# Interface changes in a minibinder against a DUF7674 domain-containing protein

The target was a DUF7674 domain-containing protein from Bacillota. Its site was mostly helical and mixed acidic side chains with threonines, tyrosines, an arginine and several aliphatic residues.

Target sequence: MSKKSEEFFRIMLDFLPSAEDEYRESIEYYGEVLETIIIERVFMPKIIKLLSEEKNINLLESIFKYFEEVSTDKDVHLKSIFSTTVLEVLGNDRLILGTAQKYMGTKTIRLQIEADRALGRI

Starting sequence of the 69-residue minibinder: ESERERRRRRARRKARRLLARLMAERRAGEPIAPADVNLLVELWKAMKKEDPDDTELLQAMADFLEAVQ

Predicted starting complex, target first:
Amino acid sequence: MSKKSEEFFRIMLDFLPSAEDEYRESIEYYGEVLETIIIERVFMPKIIKLLSEEKNINLLESIFKYFEEVSTDKDVHLKSIFSTTVLEVLGNDRLILGTAQKYMGTKTIRLQIEADRALGRI
Amino acid sequence: ESERERRRRRARRKARRLLARLMAERRAGEPIAPADVNLLVELWKAMKKEDPDDTELLQAMADFLEAVQ
């Protein structure tokens, strides 16, 4: 796991402390850190819930401000993981995506369009 | 249907899609991004643990990974 990926997981766990148990359970079950599995199965359900409810606006703003930093990062590995996990999941549902776009910065919006085009969604 | 079964179907769909894209890139002579290889490895590992009986897809993924490494 790269230094940038470790930082990403640390920051996400800070945003989503309720994910700590599921994070540990994933490592115990598979015997290693499977980065994309953790992002899609542990973090993204909680982010989707935040988006569907829109009760914690400050947290959503903080999370998507960080996503903008990831979207502008020169680390190609982290951006590829982000695009093929976070953005793929956000693009699964038009309503969720519409809500998420209210919080996205311009670089994240561009990456979202690219991810959706790569999947044939647009 | 359980959450577990839904996750397995999603992983299988993603693995098939990714494998097909990477095979097409390789046939076109395009370089395969190391991050995409890592993603395929992670999907393969998860599927082996969760759905070892899908031997055709697992073997196709293993064959591709061996060929590019």

In the starting design, the binder's first helix faced target E40, R41, T84, E88 and L119. Its second helix ran along the target segment from Y29 to I37 and also reached target R41 and T84. All structures and all effects on binding were computed, not measured.

## 1. R17W and L43I

Binder R17 formed a salt bridge with target E88 and lay against target L119, while binder L43 only grazed target I37. Given R17W and L43I, predicted binding dropped sharply, and the starting design was retained.

W17 still met target L119 but could not pair with E88. I43 had no lasting target contact, and binder K14 stopped packing against target E40. The lost charge pair was a likely cost, although a β-branched isoleucine may also have disturbed the second helix.

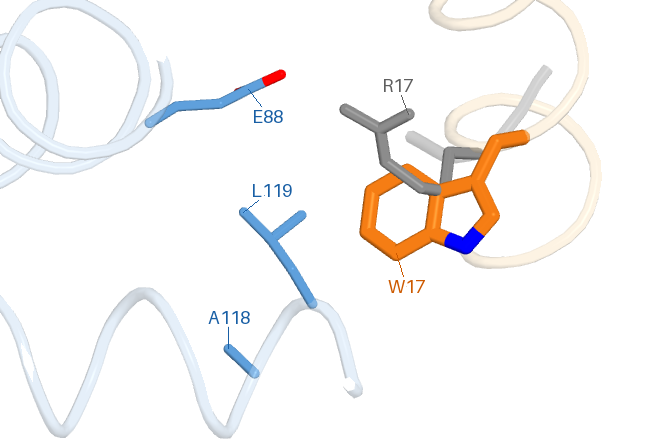
R17W is shown with target E88, A118 and L119, with the old side chain in gray, the new one in orange and target residues in blue. Here and below, any dashes link polar atoms that lie close in one sampled model; the text goes by what most predictions agree on, which may be fewer bonds.

## 2. A11V and L39Q

Binder A11 made slight contact with target R41, and binder L39 rested against target T36 and T84. With A11V and L39Q, the modelled complex seemed more tightly bound, and this candidate became the best design so far.

Q39 hydrogen-bonded to target T36 and T84 while staying packed against T36. V11 only brushed target I37 and R41, and the packing of binder K14 shifted from target E88 to T36. An amide can satisfy threonine hydroxyls as leucine cannot, which plausibly explained the gain, though the changes were not tested separately.

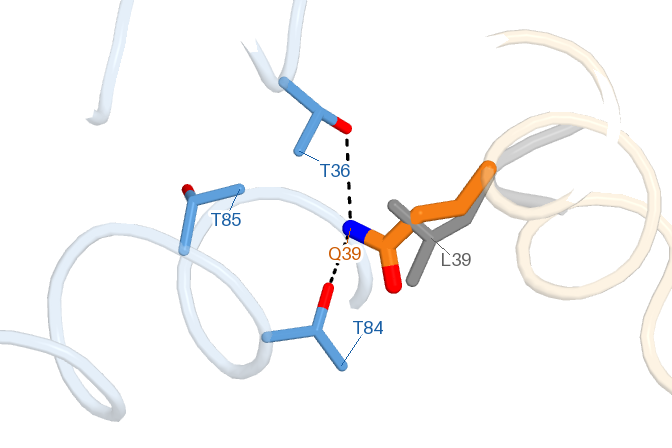
L39Q is shown with target T36, T84 and T85.

## 3. A35N and E50M

Binder A35 sat at the edge of target H77 and S80. Binder E50 packed against and hydrogen-bonded to target Y30, and formed a salt bridge with target R41. Relative to the best design so far, A35N and E50M made the predicted interaction much weaker, and neither was kept.

N35 settled against target H77 and S80, but M50 only skimmed target Y29, Y30 and R41. Methionine lacks the carboxylate that suited both a tyrosine hydroxyl and an arginine, and this loss probably outweighed the added packing.

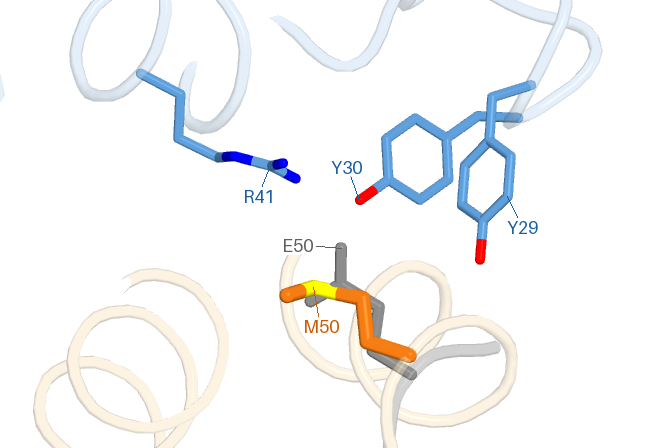
E50M is shown with target Y29, Y30 and R41.

## 4. Q39R and A46V

Binder Q39 hydrogen-bonded to target T36 and T84, and binder A46 fitted against target Y30 and I37. Q39R and A46V were evaluated for their effect on binding, and the prediction was unfavorable, so both were dropped.

R39 kept the bond to target T36 and gained a salt bridge with E40, while V46 retained alanine's partners. However, neither R39 nor binder K14 now hydrogen-bonded to target T84. The new charge pair apparently did not repay the disruption around that threonine.

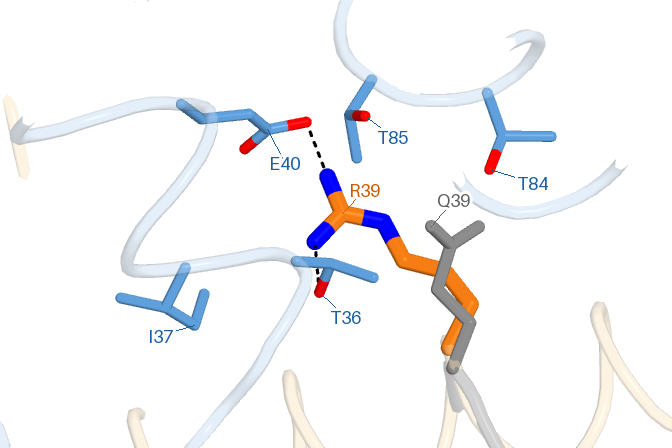
Q39R is shown with target T36, I37, E40, T84 and T85.

## 5. K14L, E42D and E50N

Binder K14 formed salt bridges with target E40 and E88, binder E42 hydrogen-bonded to the backbone of target E35 and T36, and binder E50 engaged target Y30 and R41. Under K14L, E42D and E50N, predicted affinity went down steeply, and the candidate was discarded.

The binder could not be placed reliably, so its new contacts were unknown. Removing the charges at positions 14 and 50 while shortening the side chain at 42 probably undid several polar anchors at once.

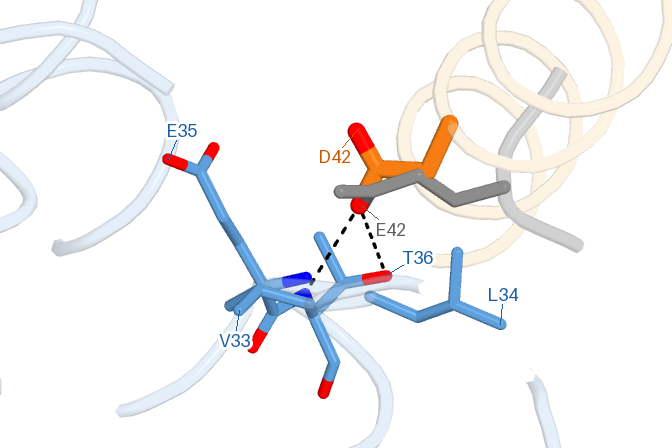
E42D is shown with target V33, L34, E35 and T36.

## 6. Q39S and K45Y

Binder Q39 linked target T36 and T84, while binder K45 paired with target E32 and lay along target L34. Given Q39S and K45Y, computed binding fell substantially, and the best design so far stood.

No dependable bound arrangement emerged. Serine may have been too short to span the threonines, and tyrosine could not supply the charge that complemented target E32.

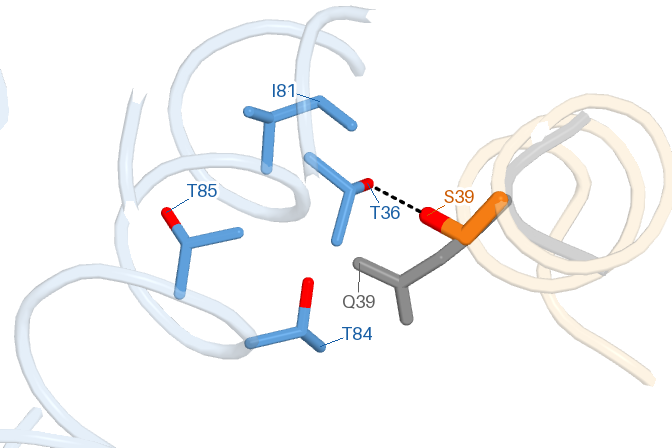
Q39S is shown with target T36, I81, T84 and T85.

## 7. R4D and R7A

Binder R4 had no persistent target contact. Binder R7 packed against target R41 and made a backbone hydrogen bond to it. With R4D and R7A, the complex was predicted to be more tightly bound, and both changes were carried forward.

D4 likewise found no stable partner, and A7 kept the packing against target R41 without the hydrogen bond. These contacts did not explain the gain. One possibility was that less positive charge on the arginine-rich first helix eased its approach to target R41.

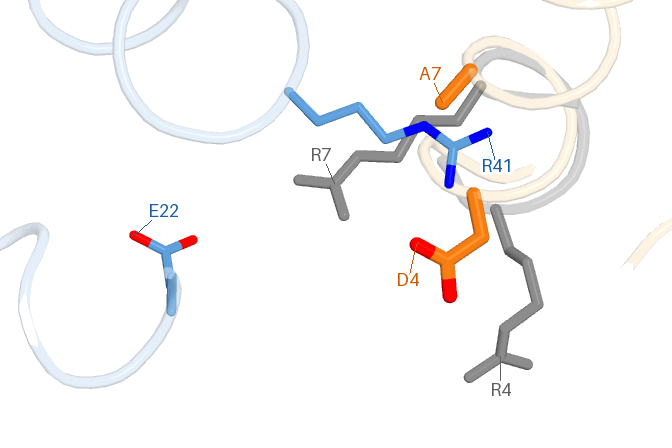
R7A and R4D are shown with target E22 and R41.

## 8. E42F and E50Y

Binder E42 hydrogen-bonded to the backbone of target E35 and T36 and to the T36 side chain, and binder E50 bridged target Y30 and R41. Compared with the best design so far, E42F and E50Y made the modelled interaction far weaker, and they were not adopted.

The binder's position on the target was uncertain. Aromatic rings are bulkier than carboxylates and cannot reproduce their charged hydrogen bonds, so both size and chemistry may have been mismatched.

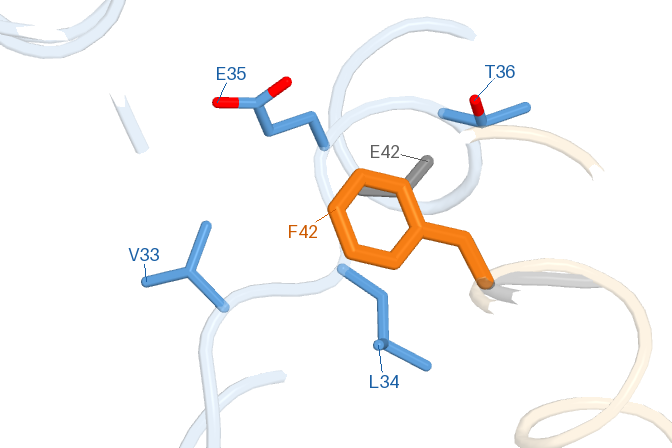
E42F, laid onto the earlier design's pose, is shown with target V33, L34, E35 and T36.

## 9. K14M, Q39R and A46L

Binder K14 paired with target E40 and E88, binder Q39 bonded to target T36 and T84, and binder A46 sat against target Y30 and I37. When K14M, Q39R and A46L were evaluated, the computed effect on binding was strongly unfavorable, and none was retained.

The modelled complex was too uncertain to assign contacts. Methionine approximates lysine's shape without its charge, a probable loss between the target glutamates, and the larger residues at 39 and 46 may have added crowding.

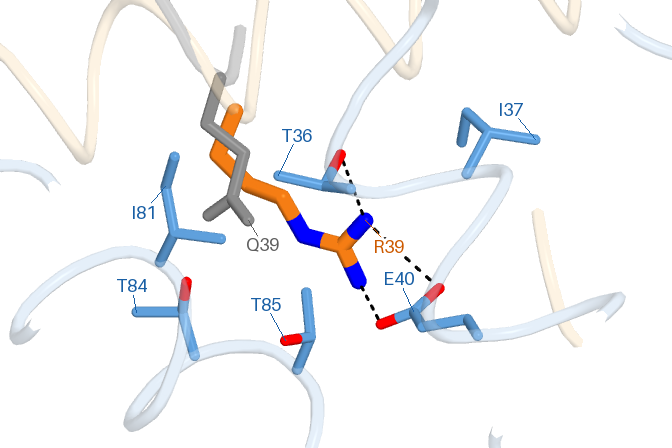
Q39R is shown with target T36, I37, E40, I81, T84 and T85.

## 10. S2T and N38Q

Binder S2, in a loop, made no regular target contact, and binder N38 just reached target H77. Under S2T and N38Q, predicted affinity held about steady, and the best design so far was unchanged.

T2 remained unengaged. Q38 hydrogen-bonded to target E35 and H77, and both it and binder A35 packed against that histidine. The added contacts brought no clear benefit, perhaps because hydrogen bonds at an interface rim largely replace bonds to water.

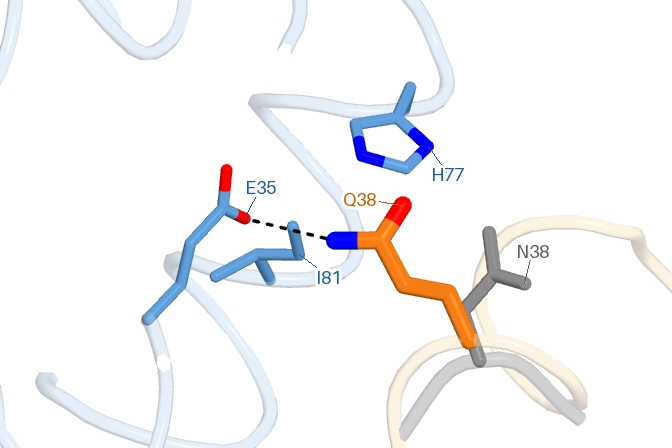
N38Q is shown with target E35, H77 and I81.

## 11. K45R and A46V

Binder K45 lay against target E32 and L34 and formed a salt bridge with E32, while binder A46 met target Y30 and I37. Given K45R and A46V, predicted binding dropped steeply, and the candidate was set aside.

R45 kept the salt bridge but left target L34. V46 held the same partners, yet packing was lost between binder E50 and target Y30 and between binder A7 and target R41. Preserving charge was apparently not enough, and the bulkier side chains may have kept the helices from seating closely.

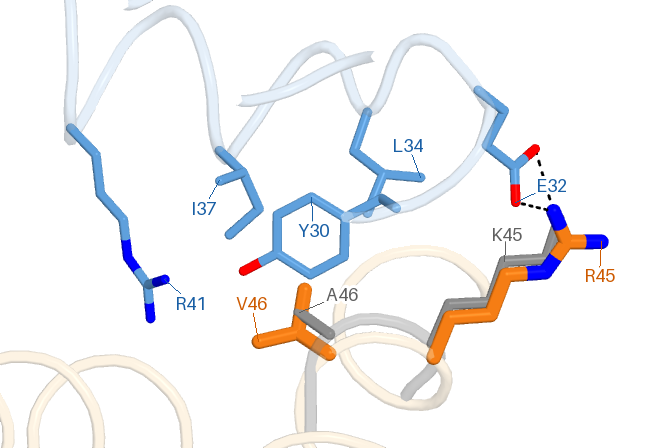
A46V and K45R are shown with target Y30, E32, L34, I37 and R41.

## 12. A7D, K14Y and R17Y

Binder A7 touched target R41, binder K14 paired with target E40 and E88, and binder R17 engaged target E88 and L119. With A7D, K14Y and R17Y, the modelled complex seemed much more loosely bound, and the changes were rejected.

No trustworthy placement was obtained. The tyrosines removed the positive charges facing target E40 and E88, a likely penalty that an aspartate near target R41 did not offset.

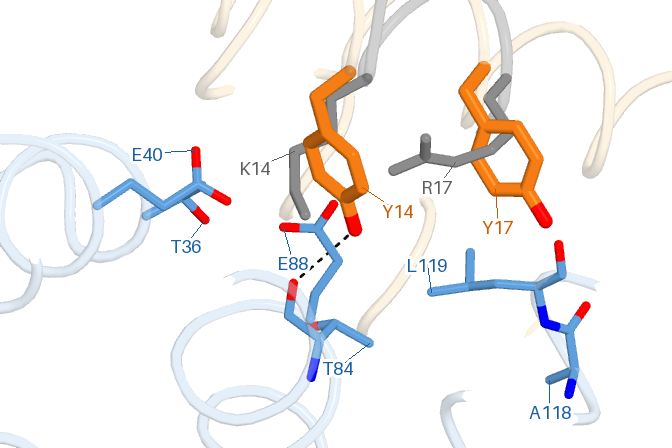
K14Y and R17Y are shown with target T36, E40, T84, E88, A118 and L119.

## 13. A46E and E50K

Binder A46 nestled against target Y30 and I37, one helical turn from binder E50, which paired with target R41. Relative to the best design so far, A46E and E50K greatly weakened the predicted interaction, and neither was kept.

The binding geometry was unresolved. E46 would have put a charge against a largely nonpolar patch, and K50 would have faced the like charge of target R41. Either could have contributed.

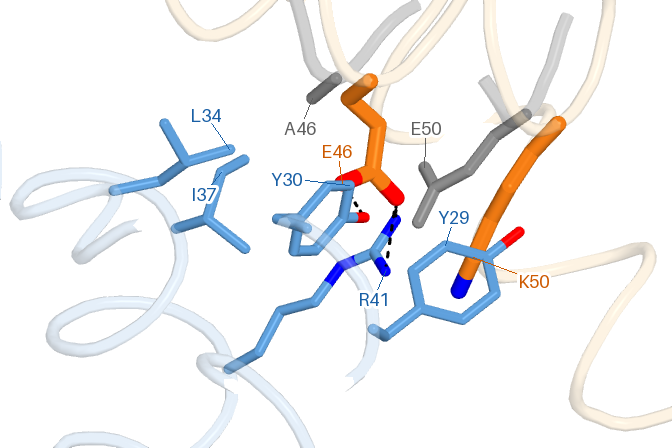
A46E and E50K are shown with target Y29, Y30, L34, I37 and R41.

## 14. D36L, E42K and A46P

Binder D36 lightly touched target S80, binder E42 bonded to target E35 and T36, and binder A46 rested on target Y30 and I37. D36L, E42K and A46P were assessed together, and the binding prediction was highly unfavorable, so they were dropped.

The binder shifted on the target. L36 packed against target S80 and T84, and K42 formed a salt bridge with target E35, but the earlier hydrogen bonds at binder positions 39 and 42 disappeared. P46 only grazed target Y30 and L34. Lysine cannot accept hydrogen bonds from backbone amides, and proline tends to distort helices, so both probably helped displace the binder.

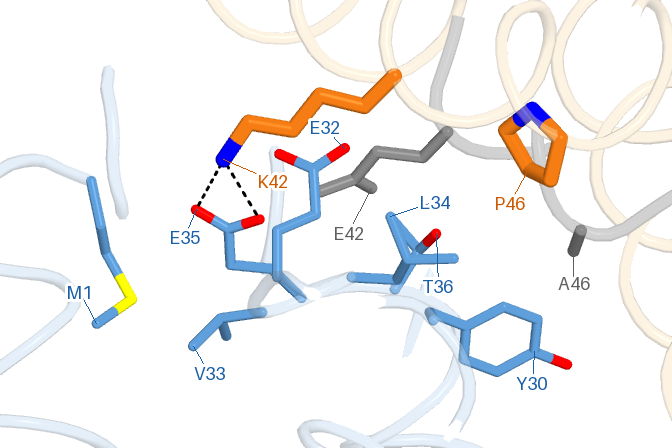
E42K and A46P are shown with target Y30, E32, V33, L34, E35 and T36.

## 15. A7K, A33N and L65I

Binder A7 lay against target R41, whereas binder A33, in a loop, and L65, in the third helix, had no sustained target contact. Under A7K, A33N and L65I, predicted affinity went up, and this candidate became the best design so far.

K7 packed against target R41 and restored the backbone hydrogen bond seen with R7. N33 made marginal contact with target S80, and I65 stayed out of the interface. The restored bond may have helped, but effects on the binder's own fold could not be excluded.

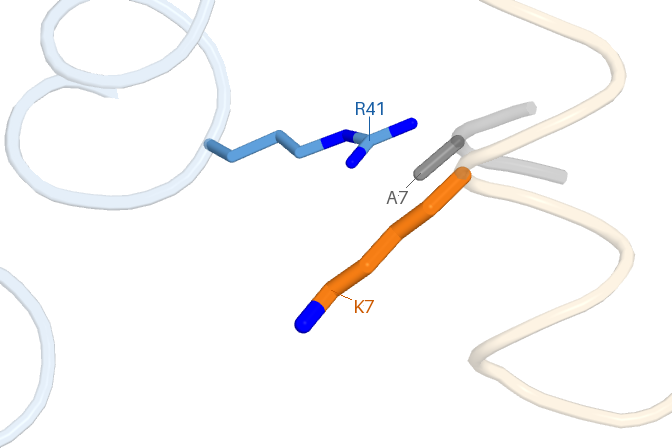
A7K is shown with target R41.

## 16. K14H and N33Q

Binder K14 formed salt bridges with target E40 and E88 and bonded to the backbone of target T84, while binder N33 skimmed target S80. Given K14H and N33Q, computed binding dropped sharply, and the candidate was not taken further.

H14 hydrogen-bonded to target E40 and the T84 backbone but made no salt bridge, and Q33 lost touch with the target. Binder R17 moved from target L119 toward N92 and the like-charged R121, and binder Q39 lost its bond to target T36. A shorter, mostly neutral histidine seemed a poor substitute for lysine between the glutamates.

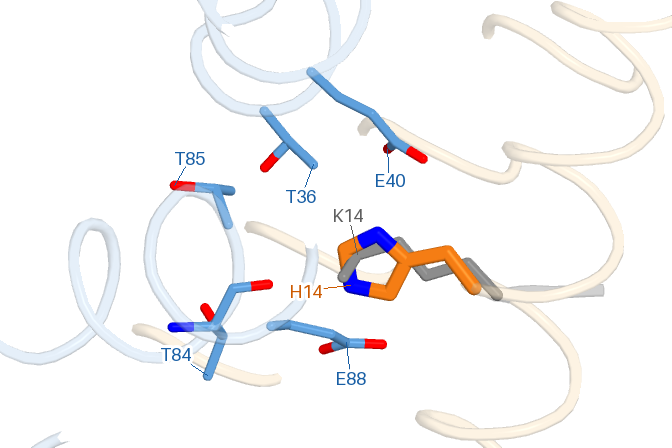
K14H is shown with target T36, E40, T84, T85 and E88.

## 17. K14R and K45Y

Binder K14 sat among target T36, E40, T84 and E88, and binder K45 met target E32 and L34. With K14R and K45Y, the complex was predicted to be far more loosely bound, and both lysines were retained.

The new contacts could not be determined reliably. Arginine preserved the charge at position 14, though its broad guanidinium group may have fitted poorly. K45Y, also present in candidate 6, removed the charge facing target E32 and could itself have accounted for the decline.

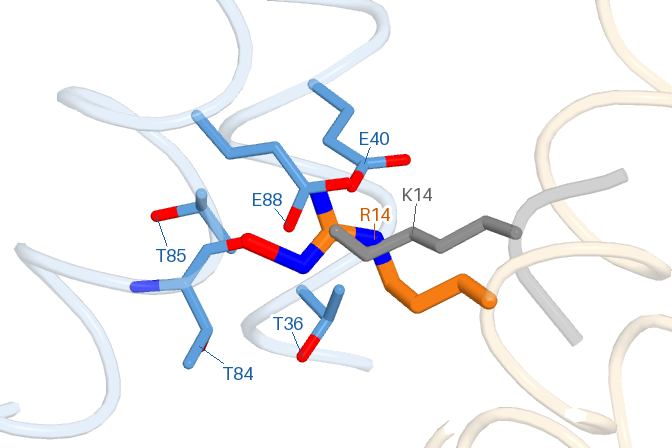
K14R is shown with target T36, E40, T84, T85 and E88.

## 18. K45M and E50L

Binder K45 paired with target E32, and binder E50 paired with target R41 and hydrogen-bonded to target Y30. Against the best design so far, K45M and E50L made the computed interaction much weaker, and they were discarded.

M45 preserved the packing against target E32 and L34 without the salt bridge, and L50 scarcely reached target Y30 and R41. With no other contacts altered, the result suggested that nonpolar side chains could not replace the charged ones at one or both positions.

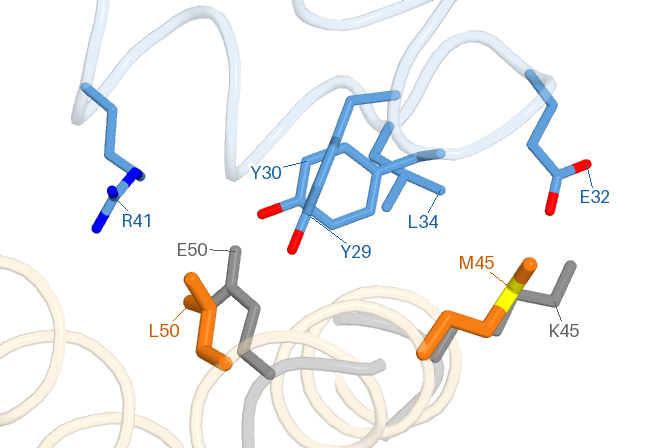
K45M and E50L are shown with target Y29, Y30, E32, L34 and R41.

## 19. K7Y, L43I and K45G

Binder K7 engaged target R41, binder L43 brushed target T36 and I37, and binder K45 lay against target E32 and L34. Under K7Y, L43I and K45G, expected affinity went down substantially, and none was adopted.

Y7 packed against target I37, E40 and R41 and hydrogen-bonded to E40, and binder D4 gained a salt bridge with target R41. However, I43 and G45 had no stable partners, and packing was lost between binder K14 and target E40 and between binder Q39 and target T36. Losing the K45 contacts, along with glycine's tendency to loosen helices, probably outweighed the gains.

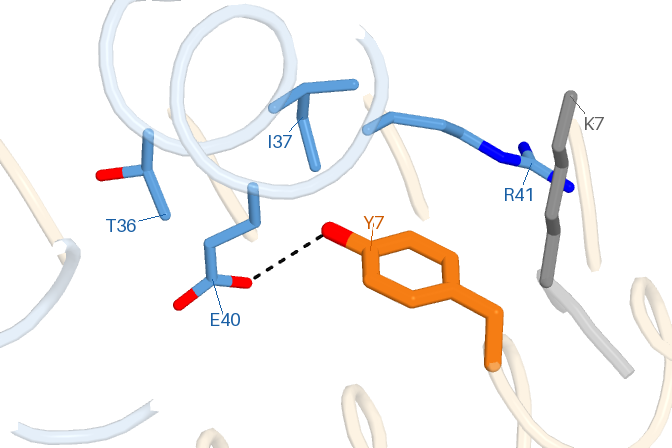
K7Y is shown with target T36, I37, E40 and R41.

## Final design and preferences of the site

Candidate 15 was the best design overall, with predicted binding far stronger than that of the start and a confidently modelled interface. It differed from the start by R4D, R7K, A11V, A33N, L39Q and L65I.

Final sequence: ESEDERKRRRVRRKARRLLARLMAERRAGEPINPADVNQLVELWKAMKKEDPDDTELLQAMADFIEAVQ

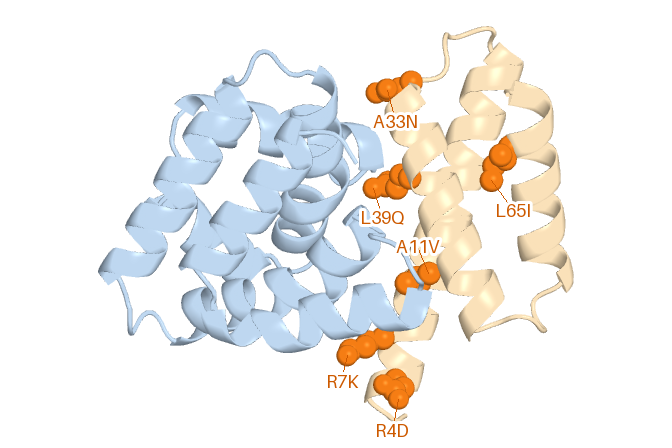
The final complex is shown with the target in pale blue, the binder in pale orange and the side chains that differ from the start as orange spheres.

Every candidate combined changes, so preferences at single positions remained inferences. On the binder's first helix, the predictions favored lysine at 14, reaching target E40, E88 and the T84 backbone, and arginine at 17, against target E88 and L119. Binder position 7 was more permissive, since alanine and lysine each packed against target R41 in improved designs.

On the second helix, the predictions favored glutamine at 39 for target T36 and T84, and glutamate at 42 for the backbone of target E35 and T36, despite the nearby like charge. They also favored lysine at 45 for target E32 and L34, a small alanine at 46 against target Y30 and I37, and glutamate at 50 for target Y30 and R41. Binder K49 contacted target Y29 and Y30 but was never varied.

The predictions disfavored candidates that neutralized or reversed the charges at binder positions 14, 17, 42, 45 or 50, enlarged A46, or put proline or glycine in the second helix. Even candidates with arginine in place of K14 or K45 fared poorly. Overall, they favored keeping this closely fitted polar network intact over adding new contacts at its expense.